# A nanobody against tRNA-specific adenosine deaminase

A tryptophan on a strand is the landmark of this site on tRNA-specific adenosine deaminase, a surface that also offers hydrophobic side chains, acidic groups and several arginines. The binder is a nanobody of 115 residues.

Target sequence: MSDVELDHEYWMRHALTLAKRAWDEREVPVGAVLVHNHRVIGEGWNRPIGRHDPTAHAEIMALRQGGLVLQNYRLLDTTLYVTLEPCVMCAGAMVHSRIGRVVFGARDAKTGAAGSLIDVLHHPGMNHRVEIIEGVLRDECATLLSDFFRMRRQEIKALKKADRAEGAGPAV

Starting nanobody: QVQLQESGGGLVQPGGSLRLSCAASGSDFSKTPMGWYRQPPGKQREWVATIFTLGGTAYADSVKGRFAISRDNAKNTVYLQMNDLKPEDTAVYYCNAEYSGSDSWGQGTQVTVSS

Computed backbone of the complex, before any changes:
């Protein structure tokens, strides 16, 4: 394993730690870290439910902090590590902020905008090209997500079961 | 909302040191990135330093190497150690939870660097 690959795994584990915070808050467990010159300049984890903010994705949080640290909305020569392929919103924010590179763990077939559903980052109409590196700690990132959704399905089934056992019929 | 109380300001000669404190309440401090800001006389508020929840720190170029931000999660407190102070560092210093997006600012703590 090359030294570059070990560095990417190091930062992705940082993003995974942040993703687990989202899990603890009952949010879809996505985490992100923005790195410049080998230093953290932004941290983020998914919080749209708890913040009542449809834009409160891990990537957006990390990018906002990076803008503060660099005193610039253009975040040149930065690398954003995120545990899940970015959606259209976050991919657009990456282009707009001029980050150098995104590194992601797992693909998102449903909403991913780095090649799965759509390719926003390399769309020929974009005025900035973000380098993409995918699959860093892929299995660990994917397992965290699948475990979360399995847990949520089991909770919903248990609640429906309890509602039928308690009441005369469903309330909602 | 997080309540924030700054302290430790004062009058100091150039080259001197001060340590500012910011006590936080009302939210989970250990999961909150914290920052220091300052407003010099007649100028807009400017960012000074940030401490991230997993230990990283970042500094404005004007203070790098002279200031050190730290946190004590057990005391819900963030600190700013200010060394080699210069007249340009004269300002009201504020802390803020950088993650909140809050536009609410307290009274801050005055730092005056003068001979």
């Amino acid at each position: 394993m090359s030294d570059v690959e070990l560095d990417h795994e190091y930062w992705m584990r940082h993003a995974l730690t942040l993703a687990k915070r989202a899990w603890d808050e009952r949010e879809v467990p996505v985490g992100a870290v923005l790195v410049h010159n080998h230093r953290v300049i932004g941290e983020g984890w998914n919080r749209p439910i708890g913040r009542h903010d449809p834009t409160a994705h891990a990537e957006i949080m990390a990018l906002r902090q990076g803008g503060l640290v660099l005193q610039n909305y253009r975040l040149l020569d930065t690398t954003l590590y995120v545990t899940l392929e970015p959606c259209v919103m976050c991919a657009g924010a990456m282009v707009h902020s001029r980050i150098g590179r995104v590194v992601f763990g797992a693909r998102d077939a449903k909403t991913g905008a780095a090649g799965s559903l759509i390719d926003v980052l390399h769309h020929p109409g974009m005025n900035h090209r973000v380098e993409i590196i995918e699959g860093v700690l892929r299995d660990e990132c994917a397992t965290l997500l699948s475990d979360f959704f399995r847990m949520r399905r089991q909770e919903i089934k248990a609640l429906k079961k309890a509602d039928r056992a308690e009441g005369a019929g469903p309330a909602v | 909302q997080v309540q924030l109380q700054e302290s430790g300001g004062g009058l100091v000669q150039p080259g001197g040191s001060l340590r500012l404190s910011c006590a936080a309440s009302g939210s989970d401090f250990s999961k909150t990135p914290m920052g220091w800001y300052r407003q010099p006389p007649g100028k807009q508020r400017e960012w000074v330093a940030t401490i991230f929840t997993l230990g990283g720190t970042a500094y404005a170029d004007s203070v790098k190497g002279r200031f050190a931000i730290s946190r004590d999660n057990a005391k819900n407190t963030v600190y700013l150690q200010m060394n080699d102070l210069k007249p340009e560092d004269t300002a009201v210093y504020y802390c803020n939870a950088e993650y909140s997006g809050s536009d609410s600012w307290g009274q801050g703590t005055q730092v005056t660097v003068s001979s």

All structures and effects on binding described here are computed, and none is measured in a laboratory. Numbering runs sequentially along each chain. Each step makes replacements in the parent, the best nanobody so far.

## CDR1, CDR2 and the target's helices

Step 1. Binder K31 rests against target R21, and binder A58 against target V69. What does K31F+A58P do?

Result: The variant is predicted to bind worse and is dropped. It has no reliably modelled placement, and neither replacement can be blamed separately.

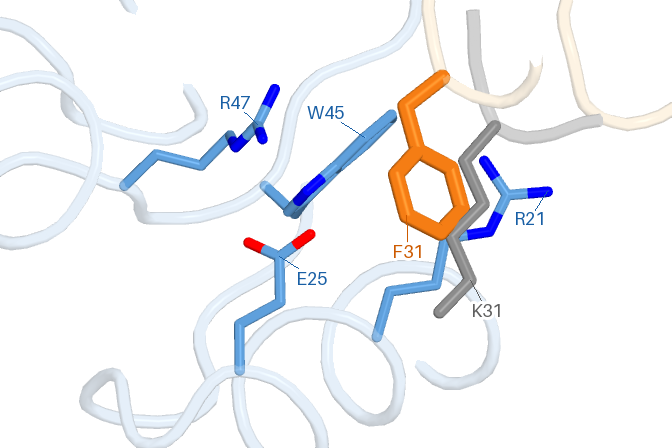
K31F (old side chain gray, new one orange) with target R21, E25, W45 and R47 in blue. Only one of the repeated predictions is pictured each time, with dashes for its possible hydrogen bonds; some don't hold up in repeat predictions, and the text doesn't count them.

Step 2. Binder L54 touches target H14, T17, L18 and R21, with a backbone hydrogen bond to E43. How does L54Q fare?

Result: It is predicted to bind better and becomes the parent. Q54 lies against target H14 and V40, and the nanobody shifts. Binder K31 and T32 gain hydrogen bonds to target R21 as binder T53 loses its own, and binder P33 meets target W45. Binder F52 leaves target Q65, and binder Y99 leaves target M61. The benefit may come from this overall reseating.

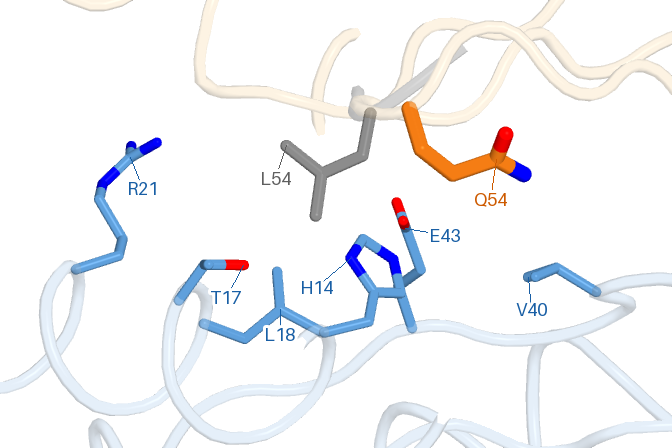
L54Q with target H14, T17, L18, R21, V40 and E43.

## CDR3 beside target R51

Step 3. Binder S102 only grazes target R51. What follows from S102I?

Result: Predicted binding is about the same, so the parent stays. Isoleucine also just brushes R51, and a new salt bridge from binder D103 to that arginine brings no evident benefit.

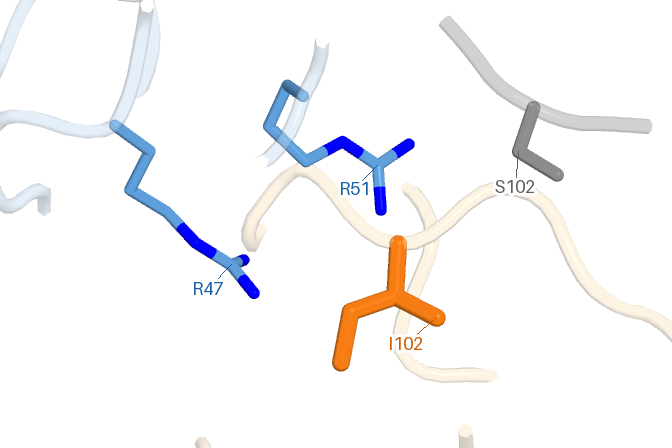
S102I with target R47 and R51.

Step 4. Starting from the same glancing contact with target R51, what about S102G?

Result: This replacement is predicted to stabilize the complex and is kept. G102 hardly meets the target, but binder E98 gains a hydrogen bond to target Q65, which binder Y99 stops touching, and binder S100 bonds to target E25 and W45. Glycine's backbone freedom plausibly lets its neighbours settle.

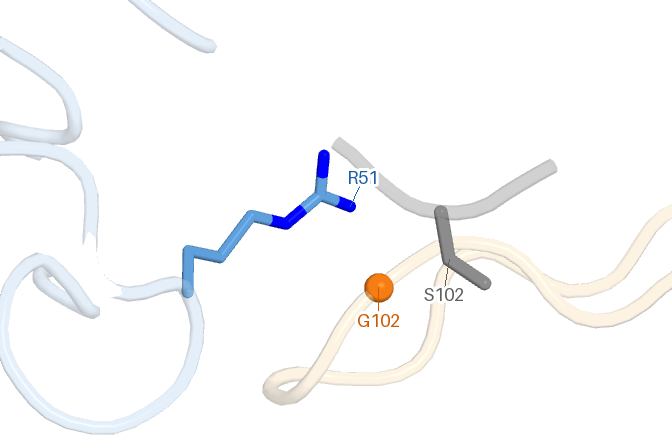
S102G with target R51.

## The target's strands, from V40 to W45

Step 5. Binder F52 lies across target V40, I41, G42 and E43. What happens with F52M?

Result: The variant is predicted to bind far worse and is discarded. Its placement is uncertain, but a flexible methionine is probably a poor substitute for a flat ring over the strand.

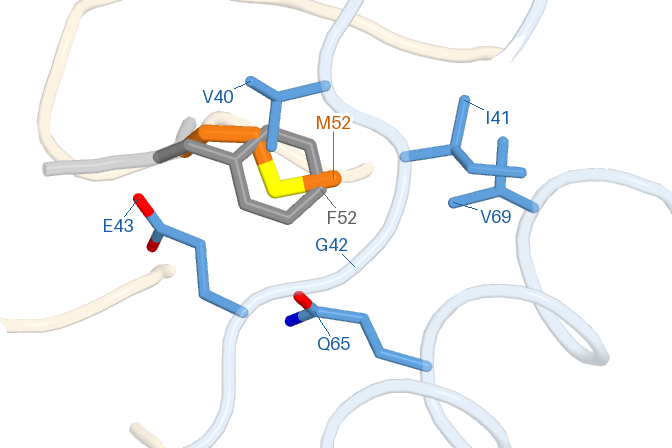
F52M with target V40, I41, G42 and E43.

Step 6. Binder S100 hydrogen-bonds to target E25 and W45 and touches R47. What does S100W bring?

Result: It is predicted to destabilize the complex, and serine stays. Tryptophan contacts target W45, R47, R51 and M61, but the serine's hydrogen bonds disappear. Target Q65 regains contact with binder Y99 and loses its bond to binder E98. The added packing apparently cannot repay the polar losses.

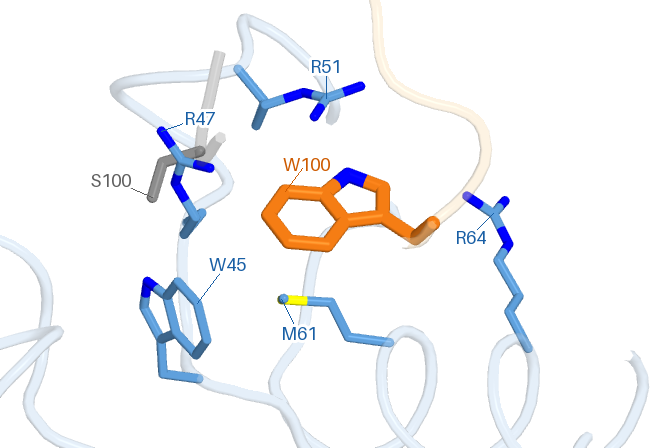
S100W with target W45, R47, R51 and M61.

Step 7. Binder P33 sits against target W45. How does P33I compare?

Result: Predicted to bind better, this variant becomes the parent. I33 also rests on W45, and binder G102 gains a backbone hydrogen bond to target R51. The branched hydrophobic side chain may fit the indole ring more closely.

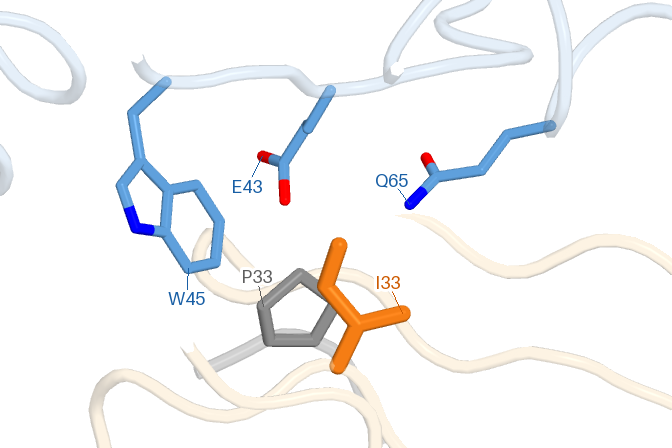
P33I with target E43, W45 and Q65.

Step 8. Binder T53 nestles against target E43, hydrogen-bonding through both backbone and side chain. What is the effect of T53K?

Result: It is predicted to destabilize the complex severely and is rejected. No dependable pose emerges. Although its charge complements glutamate, lysine may be too long for this close fit.

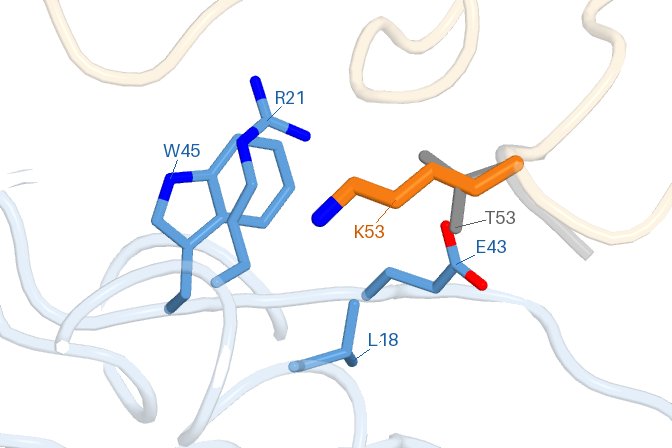
T53K, overlaid on the parent's pose, with target L18, R21, E43 and W45.

## The target's arginines and the strand at I41

Step 9. Binder E98 forms salt bridges with target R47 and R51 and a hydrogen bond with Q65. Where does E98Y lead?

Result: The nanobody is predicted to bind worse, so glutamate remains. Tyrosine merely skims target R47, and hydrogen bonds vanish from binder Y99 to target R51 and from binder S100 to target E25 and W45. The negative charge likely anchors this stretch of CDR3.

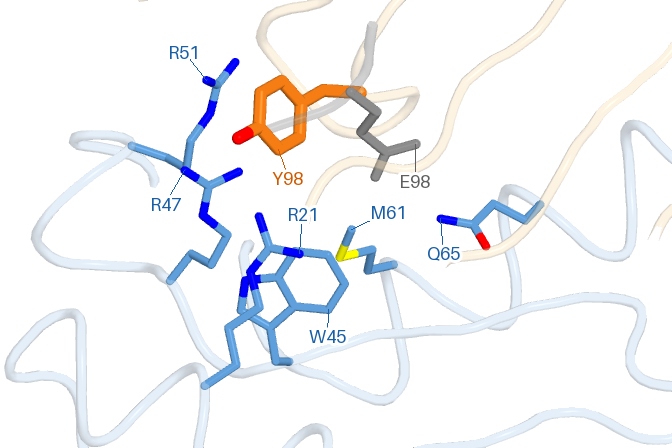
E98Y with target R47, R51 and Q65.

Step 10. Binder K31 leans on target R21 and forms a salt bridge with D24. What does K31Y do?

Result: Predicted stability is essentially unchanged, and the parent is retained. Tyrosine keeps the R21 contact and adds a backbone hydrogen bond there, perhaps offsetting the lost salt bridge.

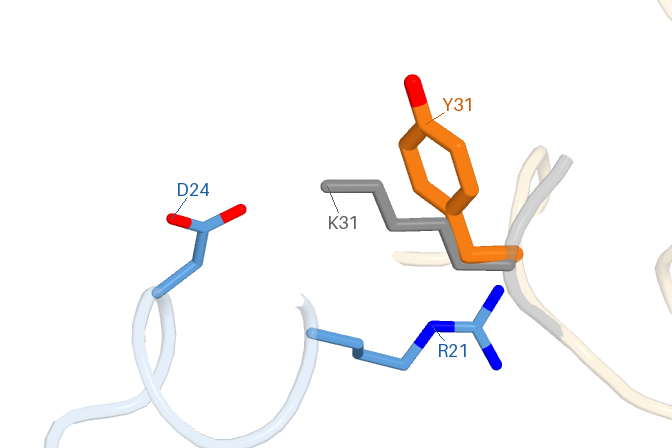
K31Y with target R21 and D24.

Step 11. Binder F52 covers target V40 through E43. What comes of adding a hydroxyl with F52Y?

Result: The replacement is predicted to destabilize the complex and is not kept. Tyrosine covers the same residues and adds a hydrogen bond to the backbone of target I41, so the contacts do not explain the loss. Removing water from the hydroxyl may cost more than the bond returns.

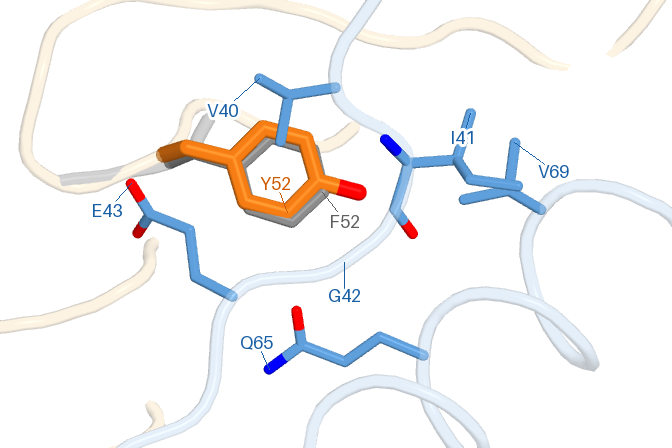
F52Y with target V40, I41, G42 and E43.

Step 12. Binder E98 pairs with target R47 and R51 and bonds to Q65. How does shortening it with E98D play out?

Result: The variant is predicted to bind about as well as the parent, which stays. Aspartate keeps those partners, although binder Y99 and S100 lose backbone hydrogen bonds to target R51, and S100 its bond to target W45. Charge seems to matter more than length here.

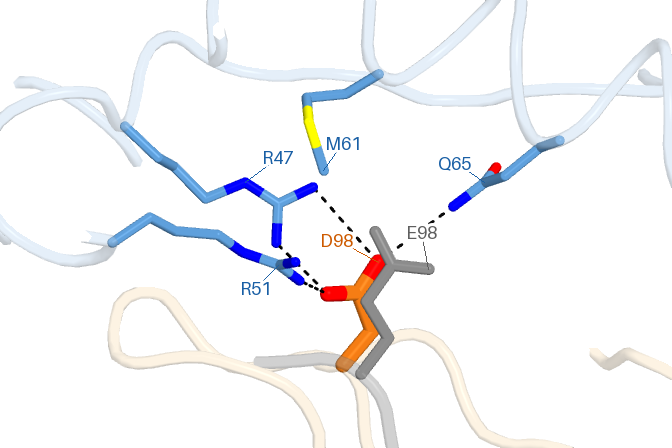
E98D with target R47, R51, M61 and Q65.

## The CDR loops across the site

Step 13. Binder G56 has no lasting target contact, and binder G101 lightly brushes target G50 and R51. What does G56N+G101R do?

Result: The pair is predicted to stabilize the complex, and both are carried forward. N56 reaches target V40 and R101 settles against target G50, while binder E98 loses its salt bridge to target R51. The new packing may account for the gain, but neither replacement is tested alone.

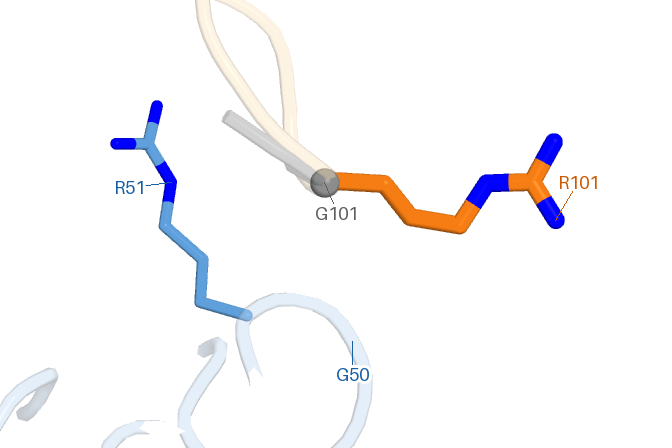
G101R with target G50 and R51.

Step 14. Binder D28 makes no consistent target contact, while binder E98 pairs with target R47 and bonds to Q65. What about D28L+E98D?

Result: This combination is predicted to bind worse and is set aside. L28 scarcely reaches target R21 and E25. D98 keeps the glutamate's partners and adds target R51, but backbone hydrogen bonds are lost from binder Y99 to target R47 and from binder G102 to target R51. Those losses may matter, though either replacement could be responsible.

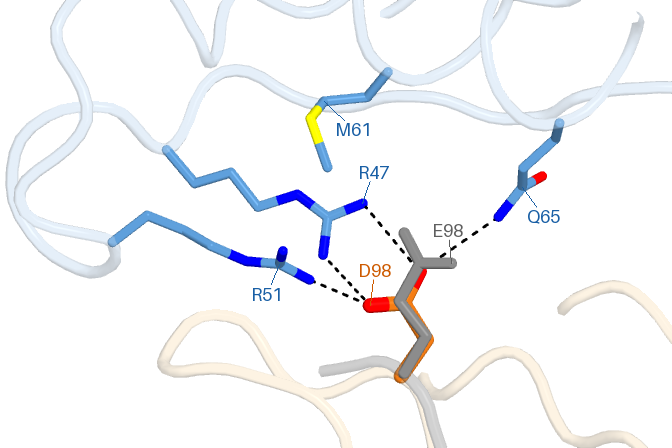
E98D, made alongside D28L, with target R47, R51, M61 and Q65.

Step 15. Binder Q54 touches target H14, and binder E98 engages target R47 and Q65. How does Q54E+E98D fare?

Result: It is predicted to bind far worse, and the parent stands. E54 still touches H14, while D98 holds only R47. The same backbone bonds are lost as in step 14, along with the bond from binder S100 to target W45. A negative charge near target E43 may be unfavorable at binder position 54, but Q54E is never isolated.

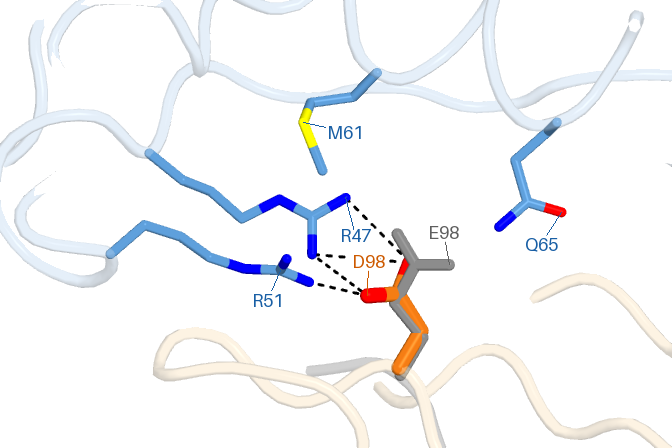
E98D, made alongside Q54E, with target R47, R51, M61 and Q65.

Step 16. Binder D103 forms a salt bridge with target R51. What follows from D103E?

Result: Predicted binding hardly moves, and aspartate is retained. E103 has no stable target contact, but binder E98 picks up target R51 and binder Q54 touches target T17, which may compensate.

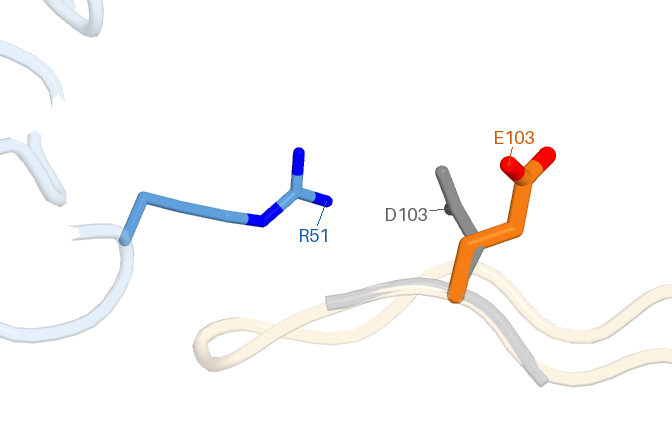
D103E with target R51.

Step 17. Binder K31 now has a backbone hydrogen bond to target R21, besides touching it and pairing with D24. What does K31Y do in this parent?

Result: It is predicted to leave stability about level and is not adopted. Tyrosine preserves the R21 contacts and gives up the salt bridge, while binder T53 gains contact with target W45. The bridge to target D24 appears dispensable.

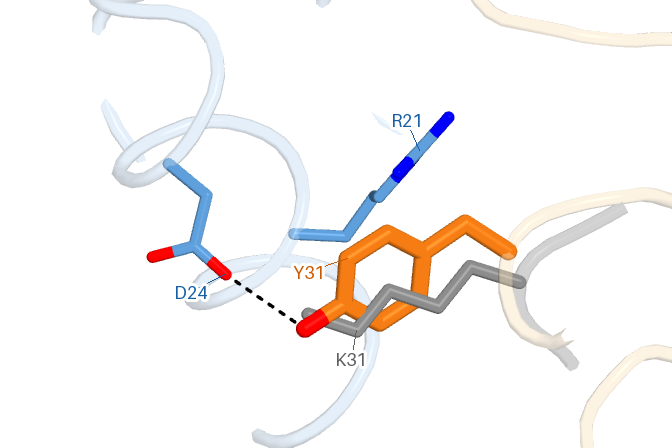
K31Y with target R21 and D24.

## The whole interface

The best design is the one from step 13, carrying P33I+L54Q+G56N+G101R+S102G. It is predicted to bind far better than the starting nanobody, with a confidently modelled interface.

Final sequence: QVQLQESGGGLVQPGGSLRLSCAASGSDFSKTIMGWYRQPPGKQREWVATIFTQGNTAYADSVKGRFAISRDNAKNTVYLQMNDLKPEDTAVYYCNAEYSRGDSWGQGTQVTVSS

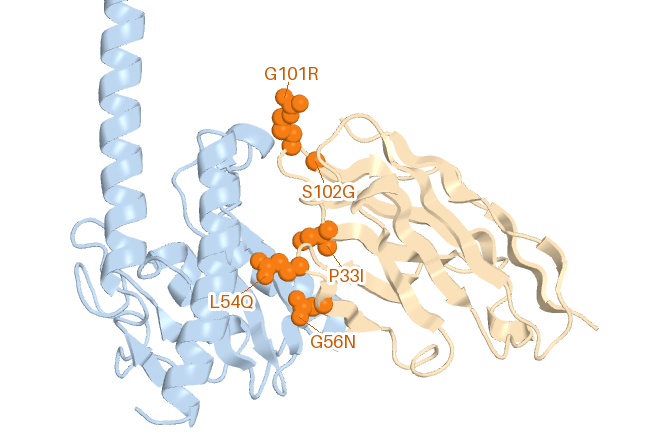
The final complex, with the target pale blue, the binder pale orange and the side chains that differ from the start as orange spheres.

Along the target's strands, the predictions favor phenylalanine at binder position 52 over target V40 through E43, a small hydrogen-bonding threonine at 53 against target E43, and isoleucine at 33 on target W45. Glutamine is preferred to leucine at binder position 54. Binder W47 and A58 cover the hydrophobic patch of target L68 and V69.

In CDR3, they favor an acid at 98 facing target R47, a small polar serine at 100 and glycine at 102, with the loop's backbone bonding to target R47 and R51. Binder N56 and R101 are favored as a pair, while positions 31 and 103 tolerate tyrosine and glutamate, respectively.

The predictions argue against methionine or tyrosine at binder position 52, lysine at 53, the bulky aromatics tried at 98 and 100, and the pairs K31F+A58P, D28L+E98D and Q54E+E98D. They generally disfavor added contacts that come at the expense of CDR3's hydrogen bonds.